Student: The target is a glutathione transferase from Pseudomonadota: MTVRVVSATRNGRTRMPALEIIGVPQSNYVWVVRMVCEEKGVPYAHTPERPHTAEVDAIHPFGKIPVMRHGEVTLCESKAIATYIDRVFDGPKVIPDDPKLAAQVEQWVSLGNVEFDKVMIRQYVVGYAFPKDGKPDMAAIGEAAAKMKPQIAVLDRAVAGTGHLAGDSFTLADINILPMLFYVNRFEEGKAMLAGAKNLSAYMERHFARPSFQKSKPPPPKT

The starting minibinder is: MREKLSPDDLFFLSMSELYKVSNDPSIDRAEARRKFRKEMGDRTDFTAEEIDYMYDFQFEFLR

Folding the sequences together gives this model.
Amino acid sequence: MTVRVVSATRNGRTRMPALEIIGVPQSNYVWVVRMVCEEKGVPYAHTPERPHTAEVDAIHPFGKIPVMRHGEVTLCESKAIATYIDRVFDGPKVIPDDPKLAAQVEQWVSLGNVEFDKVMIRQYVVGYAFPKDGKPDMAAIGEAAAKMKPQIAVLDRAVAGTGHLAGDSFTLADINILPMLFYVNRFEEGKAMLAGAKNLSAYMERHFARPSFQKSKPPPPKT
Amino acid sequence: MREKLSPDDLFFLSMSELYKVSNDPSIDRAEARRKFRKEMGDRTDFTAEEIDYMYDFQFEFLR
């Protein structure tokens, strides 16, 4: 039985509430939530917004993105938002019902958010994107590159069997890591290490081609 | 007078401002850069050189 959200009227709105995802599209965690929506065929409104604005602070106790609004429901944390969307809306499941596979998905999401993000995004990508003293932070970049090598080896081994992180289907575990890998792959050290990781290279080539990934990818600059 | 922001907040502020100016169809790239420089200069301690680097970053690394 599919559970449907039954909207309530508020301030003159009469129908199904729009699912609203709030946060700048360049955030890897905003991208995760948008990719979940695209995988499931769930329509949503996307409001680009930075951390620590009034709208974000109203939902996230620490002013972080993404946040979600769906009628009277508000949520923060990309994992919680993804879980809500997966349970509430029809479409392909991104978190399997099988408890063992669901636990493996959660394990990979937790590793992504705690271990991989810290190095891949917060040290490596930020080192390139966020100047320090007028330049990319090459000390942080070098240290991050050294730390990424064993992380890439872990991921390469993990996808070798089925081409997925958890079981034999595309899950939130894959959705959560793909934006991080995309960003790492944009810079010289990360691109070289990923090219040398044969299973992870094939994994990225396969899944970057997914319509859900392409439709949720941050838009390129138009100007 | 500027609010002191964490490194994460500065990163997402810059990305938000880049998104706004880069997707405004009414302006060209030179005007988009000038608007970005003004917004970041008014709200952060980044130098003009650093602001220009962040602007150019999006065209080489986010595509």

Every structure and outcome here comes from a prediction, and none from a binding measurement.

What happens with arginine in place of the binder's Phe59, in helix 3?

Tutor: The starting design has no reliable placement on the target, so Phe59 has no contacts to describe. With arginine, predicted affinity rises. Arg59 lies against the target's Pro221 and hydrogen-bonds to the backbone of Thr223, which may anchor the binder to that loop. This candidate becomes the reference, the design on which further replacements are made.

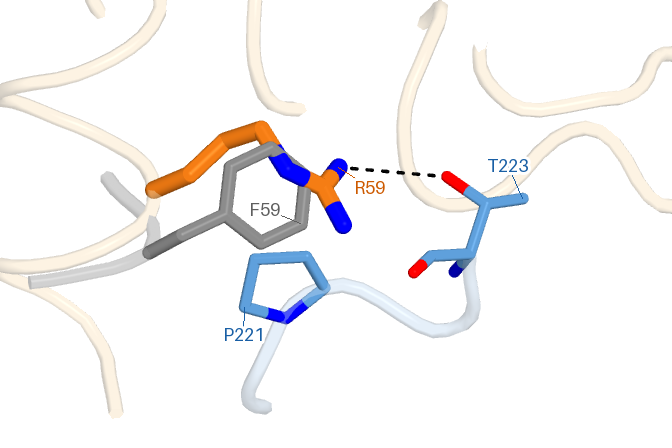
Arginine in place of Phe59 near target Pro221 and Thr223, with the old side chain gray, the new one orange and target residues blue. The close-ups each come from a single predicted structure, whose polar contacts are dashed; the description keeps to bonds found in a majority of the models.

Student: What about alanine in place of Asp8 in helix 1, with valine in place of Phe46 in a loop?

Tutor: Asp8 forms a salt bridge with target Arg122, and Phe46 rests on target Phe130 and Pro131. Predicted affinity falls, and the binder's placement becomes uncertain. Losing the charge pair or shrinking the hydrophobic side chain could each be responsible, and neither replacement is kept.

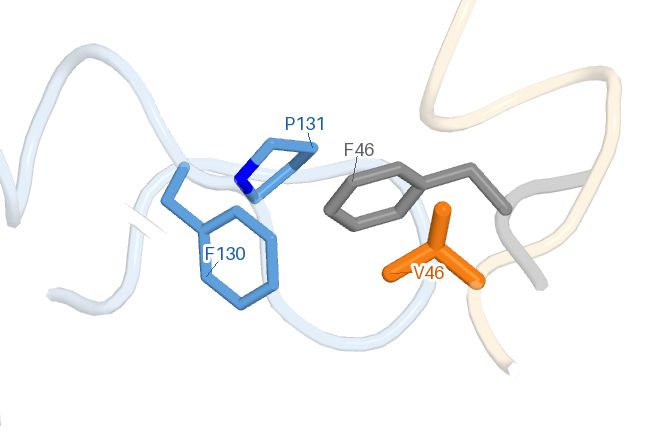
Valine in place of Phe46, with target Phe130 and Pro131.

Student: And tyrosine in place of Phe57, in helix 3?

Tutor: Phe57 sits against the target's Tyr128, Ala129 and Phe187. Adding just a hydroxyl makes predicted affinity fall and leaves no dependable pose. This largely nonpolar patch probably offers a buried polar group no partner, so phenylalanine stays.

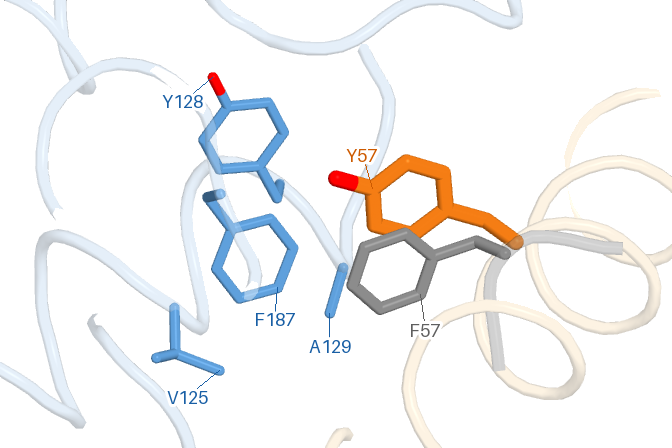
Tyrosine in place of Phe57, among target Val125, Tyr128, Ala129 and Phe187.

Student: How does methionine in place of Ser22 fare, together with phenylalanine in place of Met54?

Tutor: Ser22, in helix 1, touches target Pro221 and shares a backbone hydrogen bond with Lys222. Met54, in helix 3, meets target Phe130 and Pro131. Predicted affinity falls sharply, and no convincing complex emerges. Both new side chains are bulkier, so either may crowd its site. The reference stands.

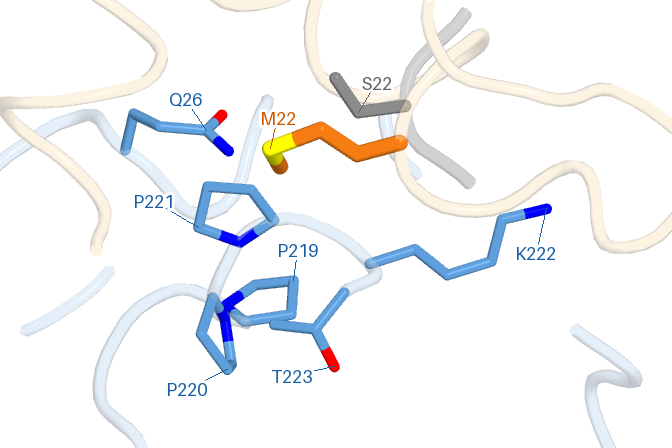
Methionine in place of Ser22, beside target Gln26 and the stretch from Pro219 to Thr223.

Student: What does tyrosine in place of Ser16 do?

Tutor: Ser16, in helix 1, contacts the target's Arg50. Here predicted affinity rises substantially. Tyr16 keeps that contact and also reaches target Val24 and Glu49, so the ring seems to cover surface that serine is too short to reach. It joins the reference.

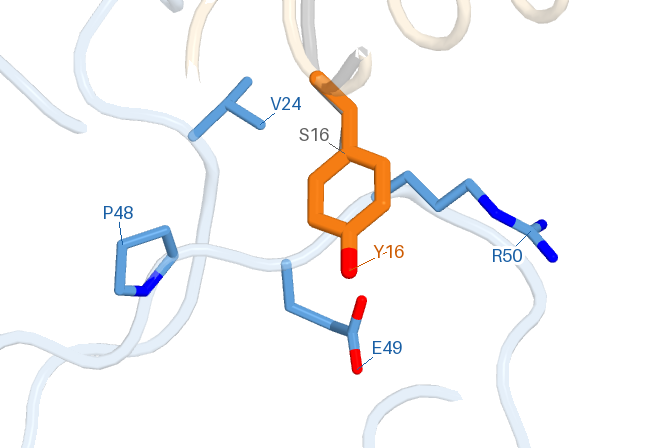
Tyrosine in place of Ser16, with target Val24, Pro48, Glu49 and Arg50.

Student: Suppose a candidate has lysine in place of Pro7, asparagine in place of Ser22 and leucine in place of Phe61?

Tutor: Pro7, in helix 1, only grazes target Phe130, and Ser22 meets target Pro221 and Lys222. Phe61, in helix 3, leans on target Val125, Tyr183 and Phe187. Predicted affinity rises, and all three are carried forward.

Lys7 lies along target Val126 and Phe130, Asn22 hydrogen-bonds to the backbone of target Pro220 and Lys222, and Leu61 keeps the aromatic neighbours but not Val125. The binder's Asp24 and Ile27 also bond to Lys222 through their backbones, while Arg59 loses its bond to Thr223. A better hold on that target loop may explain the gain, though no replacement can be credited alone.

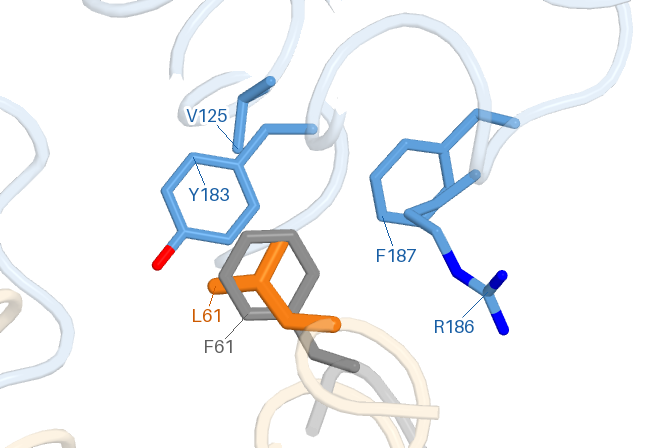
Leucine in place of Phe61, near target Val125, Tyr183, Arg186 and Phe187.

Student: What about isoleucine in place of Arg29, in helix 2?

Tutor: Arg29 touches target Thr223. Predicted affinity falls, so arginine remains. Ile29 contacts both Lys222 and Thr223 on the target, but contacts come and go elsewhere, and the salt bridge from binder Asp8 to target Arg122 disappears. Such distant losses may outweigh the gains, since the local contacts do not explain the result.

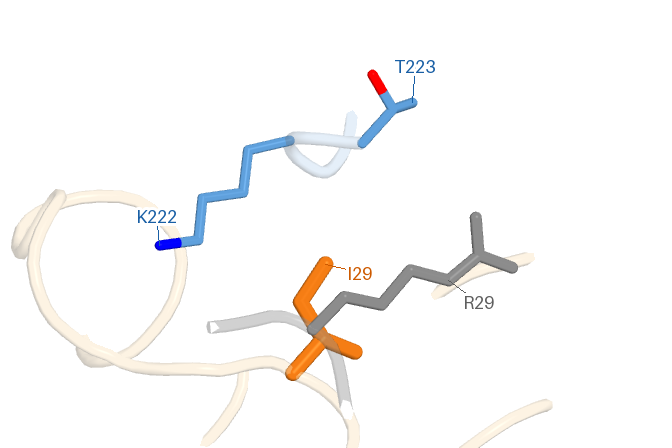
Isoleucine in place of Arg29 by target Lys222 and Thr223, with the old binder overlaid on the new pose.

Student: And leucine in place of Phe12, with asparagine in place of Tyr53?

Tutor: Phe12, in helix 1, rests on target Pro51 and Ile65. Tyr53, in helix 3, nestles among target Tyr128, Pro131 and Pro136 and hydrogen-bonds to the Tyr128 backbone. There is a steep fall in predicted affinity, and the binder cannot be placed reliably. Removing rings from separate patches probably costs too much packing, and the reference keeps both.

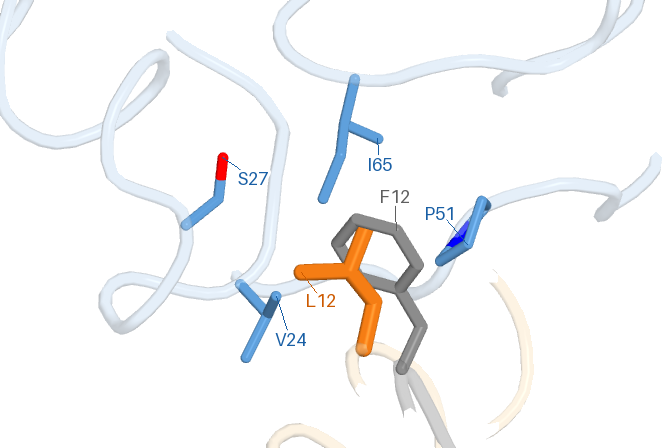
Leucine in place of Phe12, with target Val24, Ser27, Pro51 and Ile65.

Student: What comes of alanine in place of Met15 and lysine in place of Glu60?

Tutor: Met15, in helix 1, touches target Val24 and Gln26, and its backbone bonds to Gln26. Glu60, in helix 3, has a salt bridge and a backbone hydrogen bond to target Arg186. Predicted affinity rises, and both enter the reference.

Ala15 preserves the Gln26 contacts, while Lys60 bonds to the Arg186 backbone and lies against target Phe187. The binder's Phe12 now reaches target Val24 and Ser27, perhaps using room that alanine leaves, although either replacement could drive the gain.

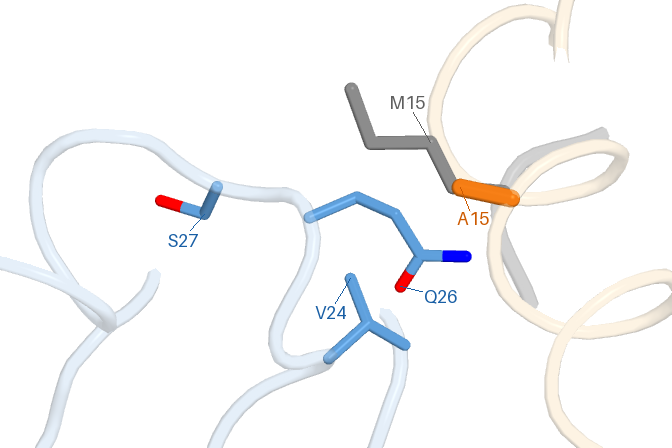
Alanine in place of Met15, beside target Val24, Gln26 and Ser27.

Student: How about leucine in place of Asp9 and phenylalanine in place of Leu62?

Tutor: Asp9, in helix 1, brushes target His52, and Leu62, in helix 3, contacts target Gln26 and Pro218. Predicted affinity falls a long way, so neither is adopted. Leu9 meets target Pro51 and His52, and Phe62 adds target Tyr183, while binder Arg63 loses target Pro221. These contacts do not readily explain so large a drop.

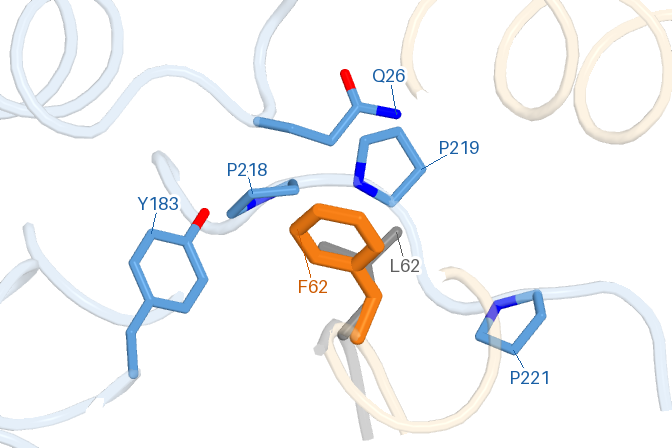
Phenylalanine in place of Leu62, among target Gln26, Tyr183, Pro218, Pro219 and Pro221.

Student: What happens with glutamine in place of Ile27 and serine in place of Gln58?

Tutor: Ile27, in a loop, bonds through its backbone to target Lys222, and Gln58, in helix 3, skims target Gln26. Predicted affinity falls sharply, leaving the reference unchanged. Gln27 keeps the backbone bond, but Ser58 has no lasting contact. The binder's Asn22 loses its bonds to the target backbone and Lys7 leaves target Phe130, suggesting that the harm is indirect.

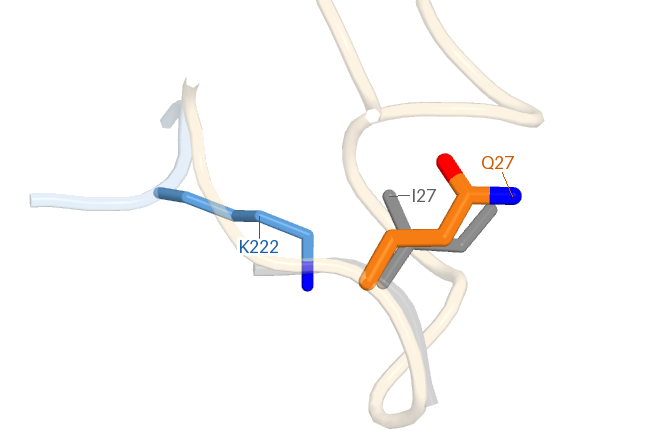
Glutamine in place of Ile27, next to target Lys222.

Student: And serine in place of Asn23, with lysine in place of Gln58?

Tutor: Asn23, in helix 1, rests on target Pro219, while Gln58 just reaches target Gln26. Predicted affinity falls steeply, and the pair is dropped. Ser23 hardly meets Pro219, Lys58 finds no steady partner, and binder Asn22 loses its bond to target Pro220. Both candidates lacking Gln58 fare badly, hinting that it matters, but each carries another replacement.

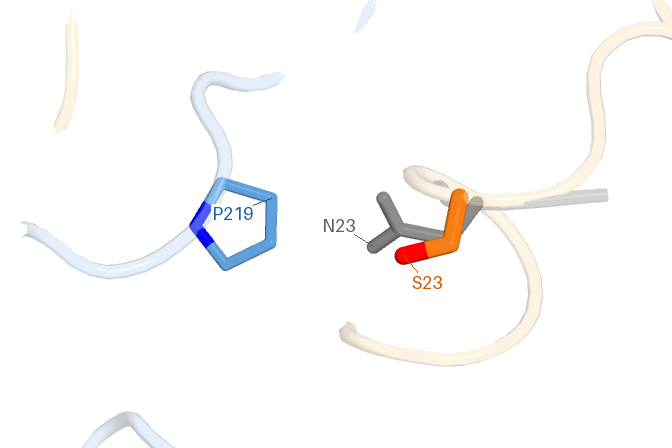
Serine in place of Asn23, next to target Pro219.

Student: What does leucine in place of Phe12 do alone?

Tutor: In the current reference, Phe12 touches target Val24, Ser27, Pro51 and Ile65. Predicted affinity falls, so phenylalanine stays. Leu12 has the same neighbours but may fill the space less fully, and the binder's Asp24 and Ile27 lose their bonds to target Lys222. The fall is milder than when Tyr53 is also replaced, suggesting that tyrosine contributes too, though the references differ.

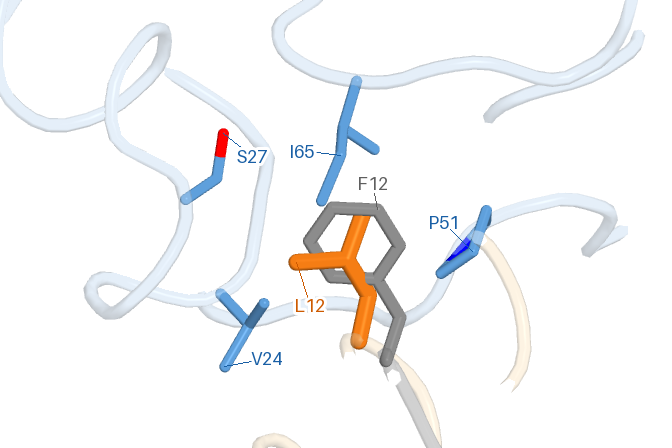
Leucine in place of Phe12, among target Val24, Ser27, Pro51 and Ile65.

Student: What about glutamine in place of Glu50 and phenylalanine in place of Leu61?

Tutor: Both are in helix 3, Glu50 against target Pro131 and Leu61 against target Tyr183 and Phe187. The fall in predicted affinity is large, and neither is kept. Gln50 scarcely reaches Pro131. Phe61 adds target Val125 and a backbone bond to Arg186, but binder Lys60 loses Phe187. Leucine may fit better here, consistent with the earlier gain, yet position 61 is never changed alone.

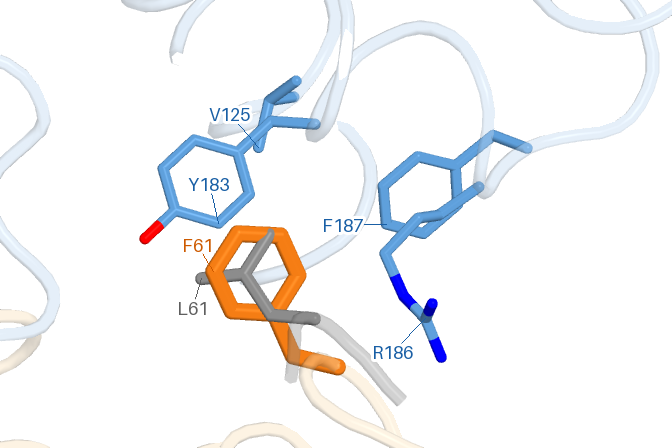
Phenylalanine in place of Leu61, near target Val125, Tyr183, Arg186 and Phe187.

Student: And phenylalanine in place of Leu18, with leucine in place of Ile27?

Tutor: Leu18, in helix 1, grazes target Gln26, and Ile27 has its backbone bond to target Lys222. Predicted affinity rises, making this the reference. Phe18 only brushes target Gln26 and Pro221, and Leu27 keeps the bond. The benefit may come from adjustments elsewhere: binder Gln58 now hydrogen-bonds to Gln26, and binder Ala32 and Leu62 meet Lys222 and Pro221, respectively.

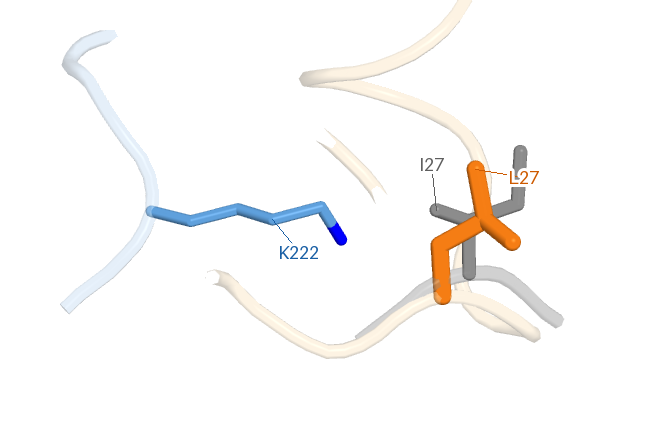
Leucine in place of Ile27, next to target Lys222.

Student: Which candidate is best overall?

Tutor: That one, with a confidently modelled interface and predicted affinity far above the start: MREKLSKDDLFFLSAYEFYKVNNDPSLDRAEARRKFRKEMGDRTDFTAEEIDYMYDFQRKLLR

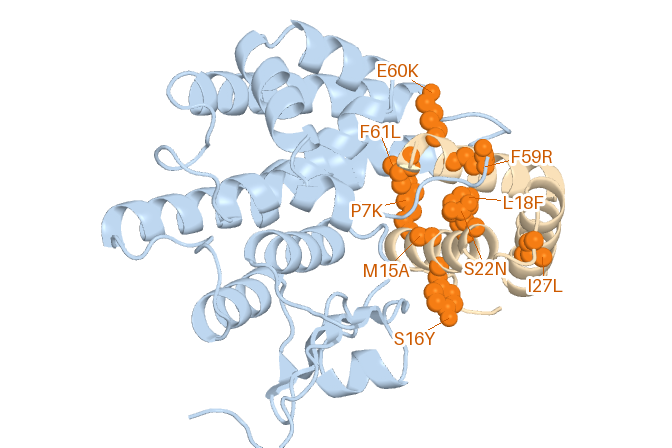
The final complex, with the target pale blue, the binder pale orange and side chains that differ from the start as orange spheres.

Student: So what does this target want from a binder?

Tutor: The predictions favor aromatic side chains at several binder positions. Single replacements support Tyr16 against target Val24, Glu49 and Arg50, Phe12 against target Pro51 and Ile65, and Phe57 against target Tyr128, Ala129 and Phe187. Combined replacements give weaker support to Tyr53, a small Ala15 and an aliphatic Leu61.

They also favor polar side chains that can bond to the backbone of the target's Pro220 to Thr223 loop, as binder Arg59 and Asn22 do. Binder Asp8 and Gln58 look worth keeping opposite target Arg122 and Gln26.

In the binder, they disfavor a hydroxyl on Phe57, leucine at 12 and isoleucine at 29, and less certainly, extra hydrophobic bulk at 22, 54, 61 or 62. A side chain that touches more of the target does not necessarily raise predicted affinity.